A minibinder against a STAS domain from Oceanospirillales

The surface covered by this binder was a largely nonpolar stretch of helices on a STAS domain-containing protein from Oceanospirillales, bordered by aspartate-bearing loops on one side and an arginine on the other.

Target sequence: MNTVEVTAPGKIALKGAVDVDTAAELEVAGMALIDSQVSPLWEVDLSAVTRADSAALALLLSWMRDAGNKQIGLTFTGFPDELMALAGVCGVDSLLPMA

Starting binder: SREELSRQLDYLIRAYELRFQIMGFSPAEVEEAVRELRELKEELMSSGVKNDFPEIARELRKRFEKFLQ

Co-folded model of the target and the binder:
Amino acid sequence: MNTVEVTAPGKIALKGAVDVDTAAELEVAGMALIDSQVSPLWEVDLSAVTRADSAALALLLSWMRDAGNKQIGLTFTGFPDELMALAGVCGVDSLLPMA
Amino acid sequence: SREELSRQLDYLIRAYELRFQIMGFSPAEVEEAVRELRELKEELMSSGVKNDFPEIARELRKRFEKFLQ
Repeated sequence: MNTVEVTAPGKIALKGAVDVDTAAELEVAGMALIDSQVSPLWEVDLSAVTRADSAALALLLSWMRDAGNKQIGLTFTGFPDELMALAGVCGVDSLLPMA
Repeated sequence: SREELSRQLDYLIRAYELRFQIMGFSPAEVEEAVRELRELKEELMSSGVKNDFPEIARELRKRFEKFLQ
């Protein structure tokens, strides 16, 4: 099962597969959660992501763009090795604010 | 599969599109860049020489990085 959930004030967690089949729905759901609370800073916990592909990268960047347009800061934690390696191959690893 | 490869490459191009937008490229600049990346993807997939994501992604990345220069 894949989900995105608020786990604490100003913190969301992605869980499960984030790929071409799941990312679009997770993207919309995650941004709705961020919009549901007034916070200038959100932590996005990726430690429970079990599978990721290029759709995951696009999802994270989409959240960064949308949050940035609303003056909300994002940081990412718990980056799985697979996703970090993929971000490196694609040349987008330096764009993701990691904590 | 070839369908899955195409979808993954489309998402990679989407990631680059978002990157351009975050960097403050104008809508016209973003449209031109995305168009070139999509054309390159189509060319590489139709050639049959490069058939997996890492190989095609490296070529798309090279083109993406040229837009940054």

The 69-residue binder laid its first helix across this surface, with further contacts from its third. All structures, and all gains or losses in binding, came from computation rather than measurement. Each mutant was built from, and compared with, the best design so far, the incumbent. Throughout, edited residues belong to the binder, and the partners they touch belong to the target.

1. We began with A15V/I22D. Ala15 had rested against the target's Ala58, and Ile22 against Arg65. Predicted affinity rose, and this mutant became the incumbent. Val15 reached Leu57 and Leu61 as well as Ala58, while Asp22 found no lasting partner. The larger side chain probably filled nonpolar space better, although the edits were not tested apart.

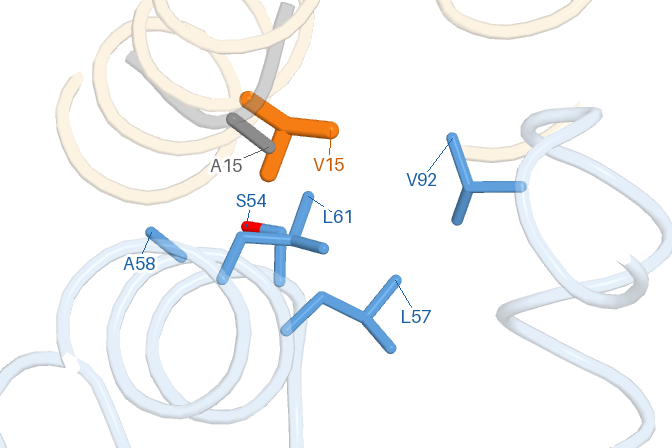
A15V near the target's Leu57, Ala58 and Leu61, with the old side chain gray, the new one orange and target residues blue. In every panel, a dashed line is a polar contact in that particular model; the text counts only contacts that most of the models share.

2. Next came R7A/Q8F/L18V/R19M. Arg7 had bonded to the target's Asp21 and Val20 backbone, and Gln8 to Asp53 and Ser54. Leu18 had touched Leu61, Ser62 and Arg65, and Arg19 had touched Val92 and Leu95. Predicted affinity fell sharply. The binder could not be placed reliably, so lost polar anchoring was only a possible explanation.

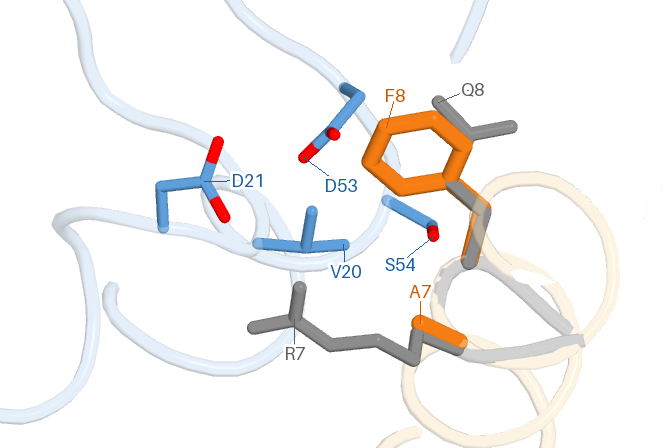
Q8F and R7A, overlaid on the earlier pose, near the target's Val20, Asp21, Asp53 and Ser54.

3. R7E/Y11D/R19M/F53K changed Arg7 and Arg19 again, along with Tyr11, which covered the target's Val20, Ser54, Ala55 and Ala58, and Phe53, which met Ser54 and Leu86. Here too, predicted affinity fell steeply, and no trustworthy arrangement emerged. Replacing aromatic rings with charges, and putting an acid near the target's Asp21, were plausible causes.

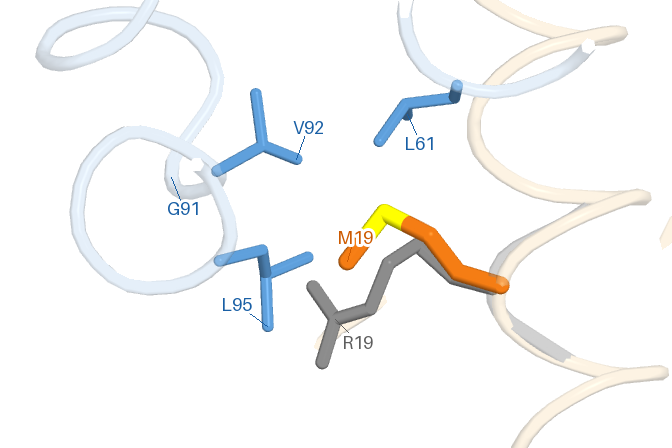
R19M, overlaid on the earlier pose, near the target's Gly91, Val92 and Leu95.

4. In E4R/F20L, the outgoing Glu4 had only grazed the target's Val20, and Phe20 had no steady partner. Predicted affinity rose, and both edits were kept. Arg4 leaned on Val20 and formed salt bridges with Asp19 and Asp21, despite the target's Arg51 nearby. Leu20 stayed out of contact, so matching the acidic loop's charge seemed the likelier benefit.

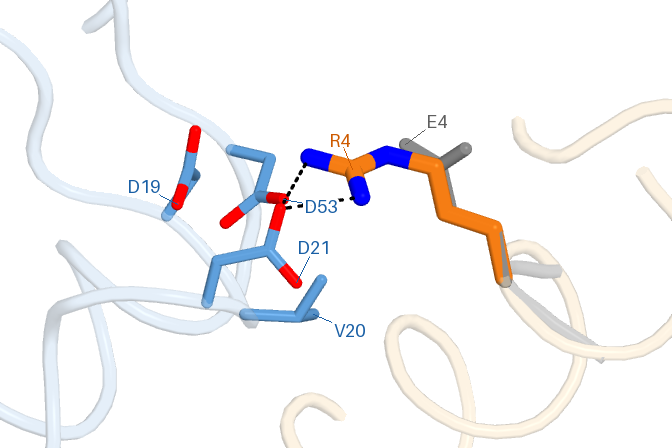
E4R beside the target's Asp19, Val20 and Asp21.

5. R14Y/V15A replaced Arg14, which brushed the target's Ala58 and Ser62, and Val15, which sat against Leu57, Ala58 and Leu61. The result was a fall in predicted affinity. Tyr14 made only glancing contacts, and Ala15 retained just Ala58, supporting the idea that valine's extra bulk was useful.

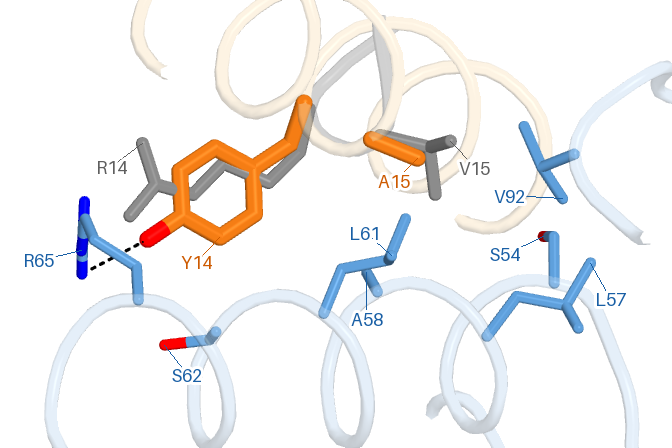
V15A and R14Y near the target's Leu57, Ala58, Leu61 and Ser62.

6. L18F/F53V altered Leu18, then against the target's Leu61 and Ser62, and Phe53, against Ser54, Leu86 and Cys90. Predicted affinity fell a long way. Phe18 met Leu61 and Arg65, but Val53 was apparently too short to reach the target. The binder's Tyr16 also lost its hydrogen bond to the target's Cys90 backbone.

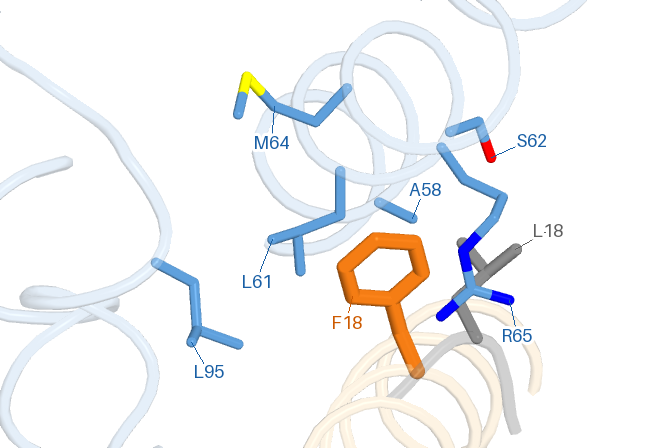
L18F near the target's Leu61, Ser62 and Arg65.

7. Then came R19Y/D22I/D52S/P54E. Arg19 had touched the target's Leu95 and bonded to the Gly91 backbone, Asp22 had by now paired with Arg65, and Asp52 and Pro54 had no stable partners. Predicted affinity rose, giving a new incumbent with all four edits. Tyr19 lay against Val92 and Leu95, and the restored Ile22 against Leu61, Met64, Arg65 and Leu95. Ser52 and Glu54 remained out of contact. Broader nonpolar burial probably outweighed the polar bonds surrendered.

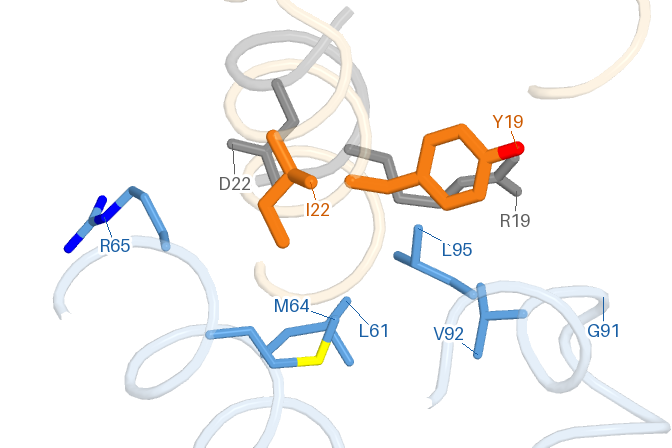
R19Y and D22I among the target's Leu61, Met64, Arg65, Val92 and Leu95.

8. R14K/L18V/M23V/V30I changed Arg14, beside the target's Ala58 and Arg65, and Leu18, spanning Ala58, Leu61, Ser62 and Arg65. Met23 had skimmed Leu95, and Val30 had no regular contact. Predicted affinity held about level, and the incumbent stayed. Lys14 behaved like arginine, Val18 kept Leu61 and Arg65, and Val23 and Ile30 made no lasting contact. Position 18 seemed to tolerate a smaller aliphatic residue.

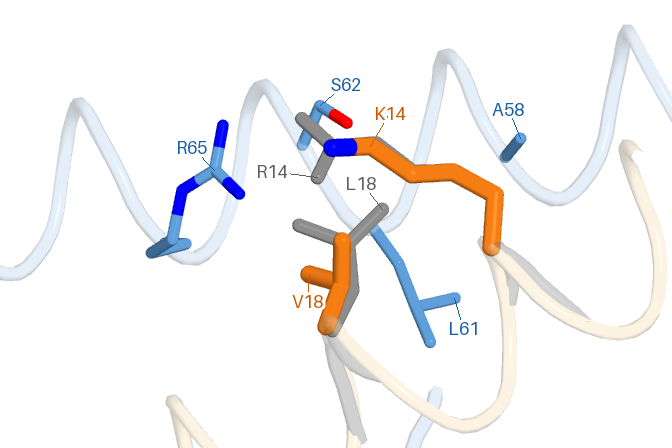
L18V and R14K near the target's Ala58, Leu61, Ser62 and Arg65.

9. R4E/R7W/Q8N/Q21F replaced both arginines facing the target's acidic loop, Gln8 at Val20, Asp53 and Ser54, and Gln21, hydrogen-bonded to Arg65. Predicted affinity fell. Glu4 disengaged, Trp7 kept only nonpolar contact with Val20, Asn8 bonded only to Ser54, and Phe21 scarcely reached Arg65. Losing the salt bridges and several hydrogen bonds together was the likely cost.

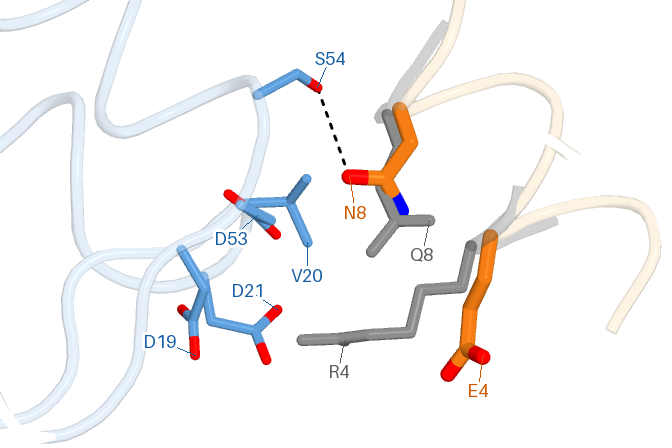
Q8N and R4E near the target's Asp19, Asp21, Asp53 and Ser54.

10. Y11L/Y19M exchanged Tyr11, over the target's Val20, Ser54, Ala55 and Ala58, and Tyr19, over Val92 and Leu95. A large fall in predicted affinity followed. Leu11 lost only Ala58, and Met19 kept the same partners, but the binder's Arg4 and Arg7 loosened their hold on the acidic loop. The rings may have helped seat the helix, though the contacts hardly explained so large a drop.

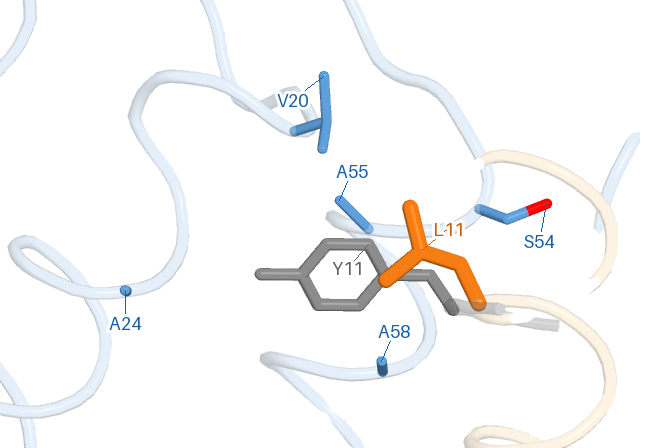
Y11L near the target's Val20, Ser54, Ala55 and Ala58.

11. R7V/Y11L/L12T/F53R changed Arg7 at the target's Val20 and Asp21, Tyr11 around Ala55, Leu12 at Cys90, and Phe53 at Ser54 and Leu86. Predicted affinity fell. Val7, Thr12 and Arg53 merely brushed the surface, Leu11 again missed Ala58, and the binder's Arg4 lost its salt bridges. Since this fall was milder than the previous one, Y11L alone probably did not account for that result.

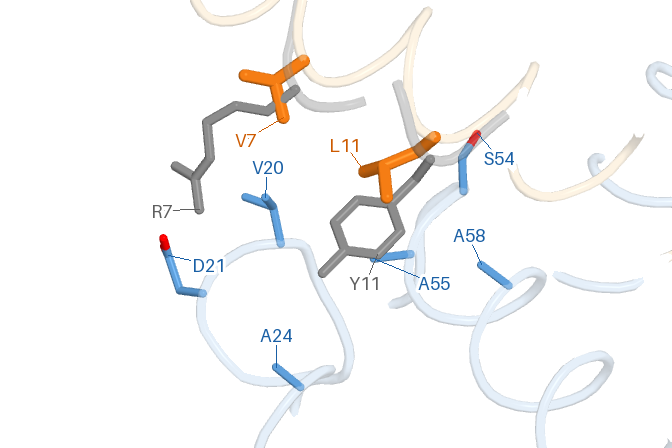
Y11L and R7V near the target's Val20, Asp21, Ala55 and Ala58.

12. Q8F/R14E/L18F/I22L replaced Gln8, bonded to the target's Asp53, Arg14, resting on Ala58, and Leu18 and Ile22, which shared Leu61 and Arg65. Predicted affinity fell heavily. Phe8 gave up the bond to Asp53, Glu14 made no salt bridge with Arg65, and Leu22 lost Leu61 and Leu95. Phe18 kept leucine's partners, but its bulk may have hindered its neighbor's fit.

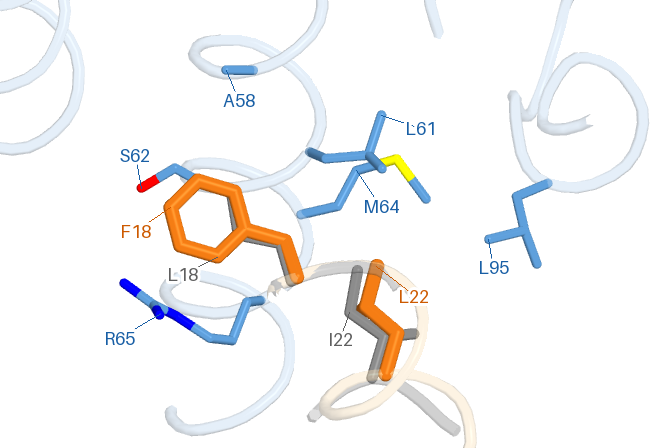
L18F and I22L near the target's Leu61, Met64, Arg65 and Leu95.

13. R7H/R14H/L18P/R61K changed Arg7 at the target's acidic loop, Arg14 and Leu18 around Ala58, and Arg61, which bonded to the backbone of Gly88 and Val89. The fall in predicted affinity was large. Both histidines made only faint contact, and Lys61 touched Cys90 and Gly91 without those bonds. Pro18 still met Leu61 and Arg65, but proline, lacking a backbone NH, may have strained the helix.

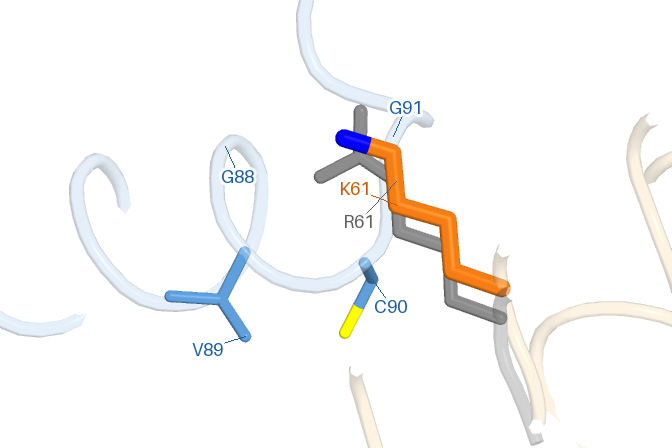
R61K beside the target's Gly88, Val89, Cys90 and Gly91.

14. L12G/R14G removed the side chains of Leu12, on the target's Cys90, and Arg14, on Ala58. Predicted affinity fell. Gly12 only skimmed Ser54, and Gly14 had no stable contact. Besides burying less surface, the glycines probably made the helix less stable.

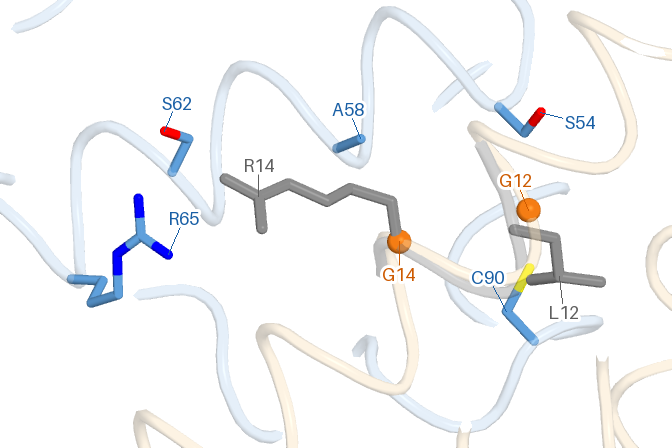
R14G and L12G near the target's Ser54, Ala58 and Cys90.

15. R7Y/Y11H/R14G/R61Y replaced Arg7 at the target's Val20 and Asp21, Tyr11 and Arg14, both touching Ala58, and Arg61 along Gly88 to Gly91. Predicted affinity fell markedly. Tyr7 hardly met Val20, neither His11 nor Gly14 held Ala58, and Tyr61 kept only Gly91. Arginine's hydrogen-bond donors seemed better suited to the backbone there, though the losses could not be separated.

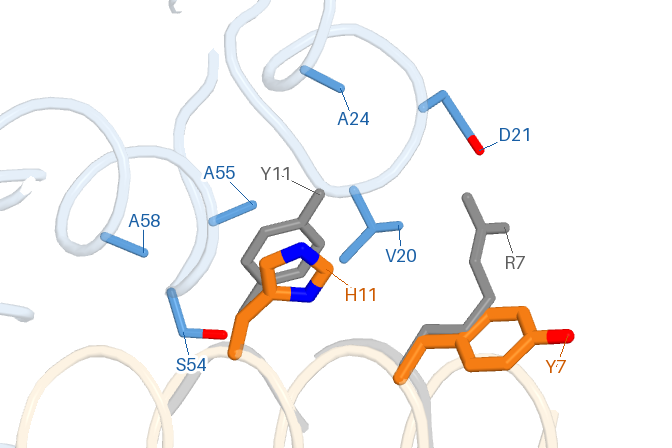
Y11H and R7Y near the target's Val20, Asp21, Ala55 and Ala58.

16. R7K/R14K changed Arg7, bonded to the target's Asp21 and Val20 backbone, and Arg14, against Ala58. Predicted affinity was essentially unchanged, so the incumbent remained. Lys14 preserved the old contacts, while Lys7 touched Val20 without either polar bond. Those bonds thus appeared dispensable, at least with a long, positive side chain in place.

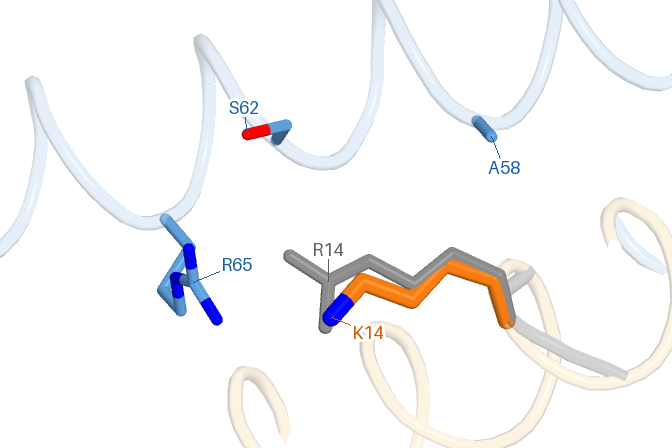
R14K near the target's Ala58, Ser62 and Arg65.

17. R7H/F53I paired a change to Arg7, at the target's Val20 and Asp21, with one to Phe53, at Ser54 and Leu86. This time predicted affinity fell. His7 touched only Val20, as lysine had, and Ile53 lost steady contact. That pointed to the missing ring, the missing positive charge, or both.

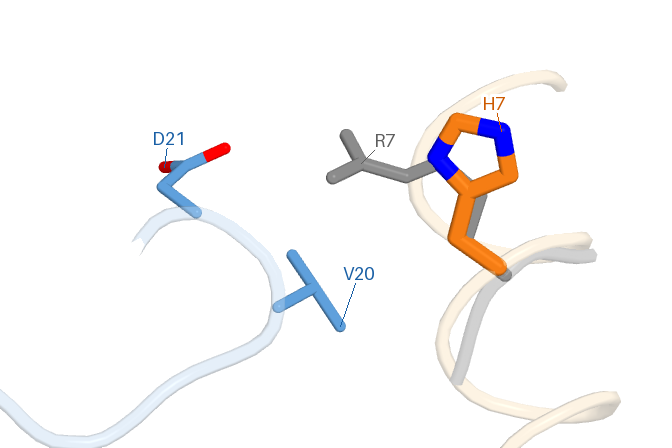
R7H beside the target's Val20 and Asp21.

18. L18W/I22V resized Leu18, lying from the target's Ala58 to Arg65, and Ile22, against Leu61, Met64, Arg65 and Leu95. Predicted affinity fell substantially. Trp18 took over isoleucine's partners but left Ala58 and Ser62, and Val22 disengaged. The binder's Arg14 lost its contact, and its Gln21 a hydrogen bond, suggesting that the large ring disturbed the fit.

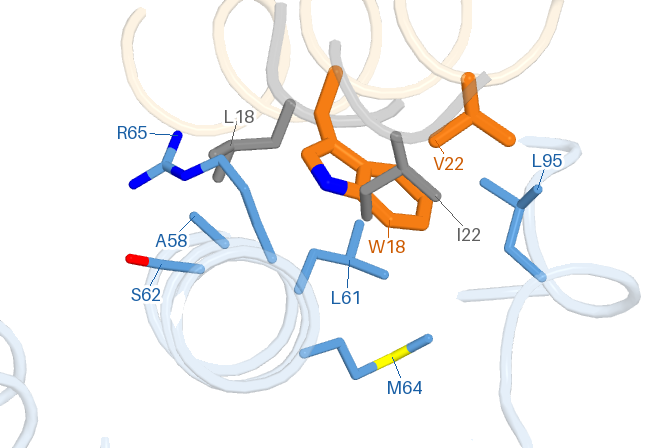
L18W and I22V among the target's Leu61, Met64, Arg65 and Leu95.

The best design overall was mutant 7, with predicted affinity far above the start and a confidently modelled interface. It carried E4R/A15V/R19Y/F20L/D52S/P54E, with position 22 back at isoleucine.

Final binder: SRERLSRQLDYLIRVYELYLQIMGFSPAEVEEAVRELRELKEELMSSGVKNSFEEIARELRKRFEKFLQ

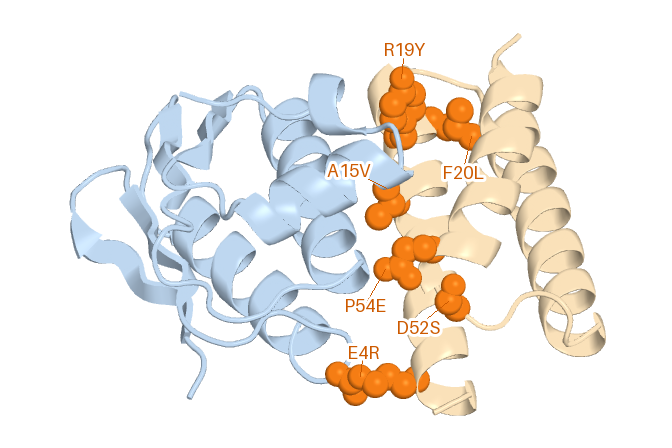
The final complex, with the target pale blue, the binder pale orange and side chains differing from the start as orange spheres.

What did this target want? With the caution that edits always came in groups, the predictions favored a nonpolar center with polar anchors at its edges. On the binder, that meant valine at 15, a modest aliphatic residue at 18, tyrosine at 19 and isoleucine at 22, covering the target's Leu57, Ala58, Leu61, Met64, Val92 and Leu95. They also favored keeping the binder's Tyr11, Leu12 and Phe53 over the region from the target's Val20 and Ser54 to Leu86 and Cys90.

At the edges, the predictions favored arginine at binder position 4 and arginine or lysine at 7, facing the target's Asp19 and Asp21, with either also accepted at 14. The binder's Gln8, Tyr16, Gln21 and Arg61 supplied hydrogen bonds to the target's Asp53, Cys90 backbone, Arg65 and Gly88–Val89 backbone, respectively. The predictions argued against acids facing the acidic loop, aromatic bulk at binder position 18, loss of the rings at 11 and 53, and glycine or proline within the main binding helix.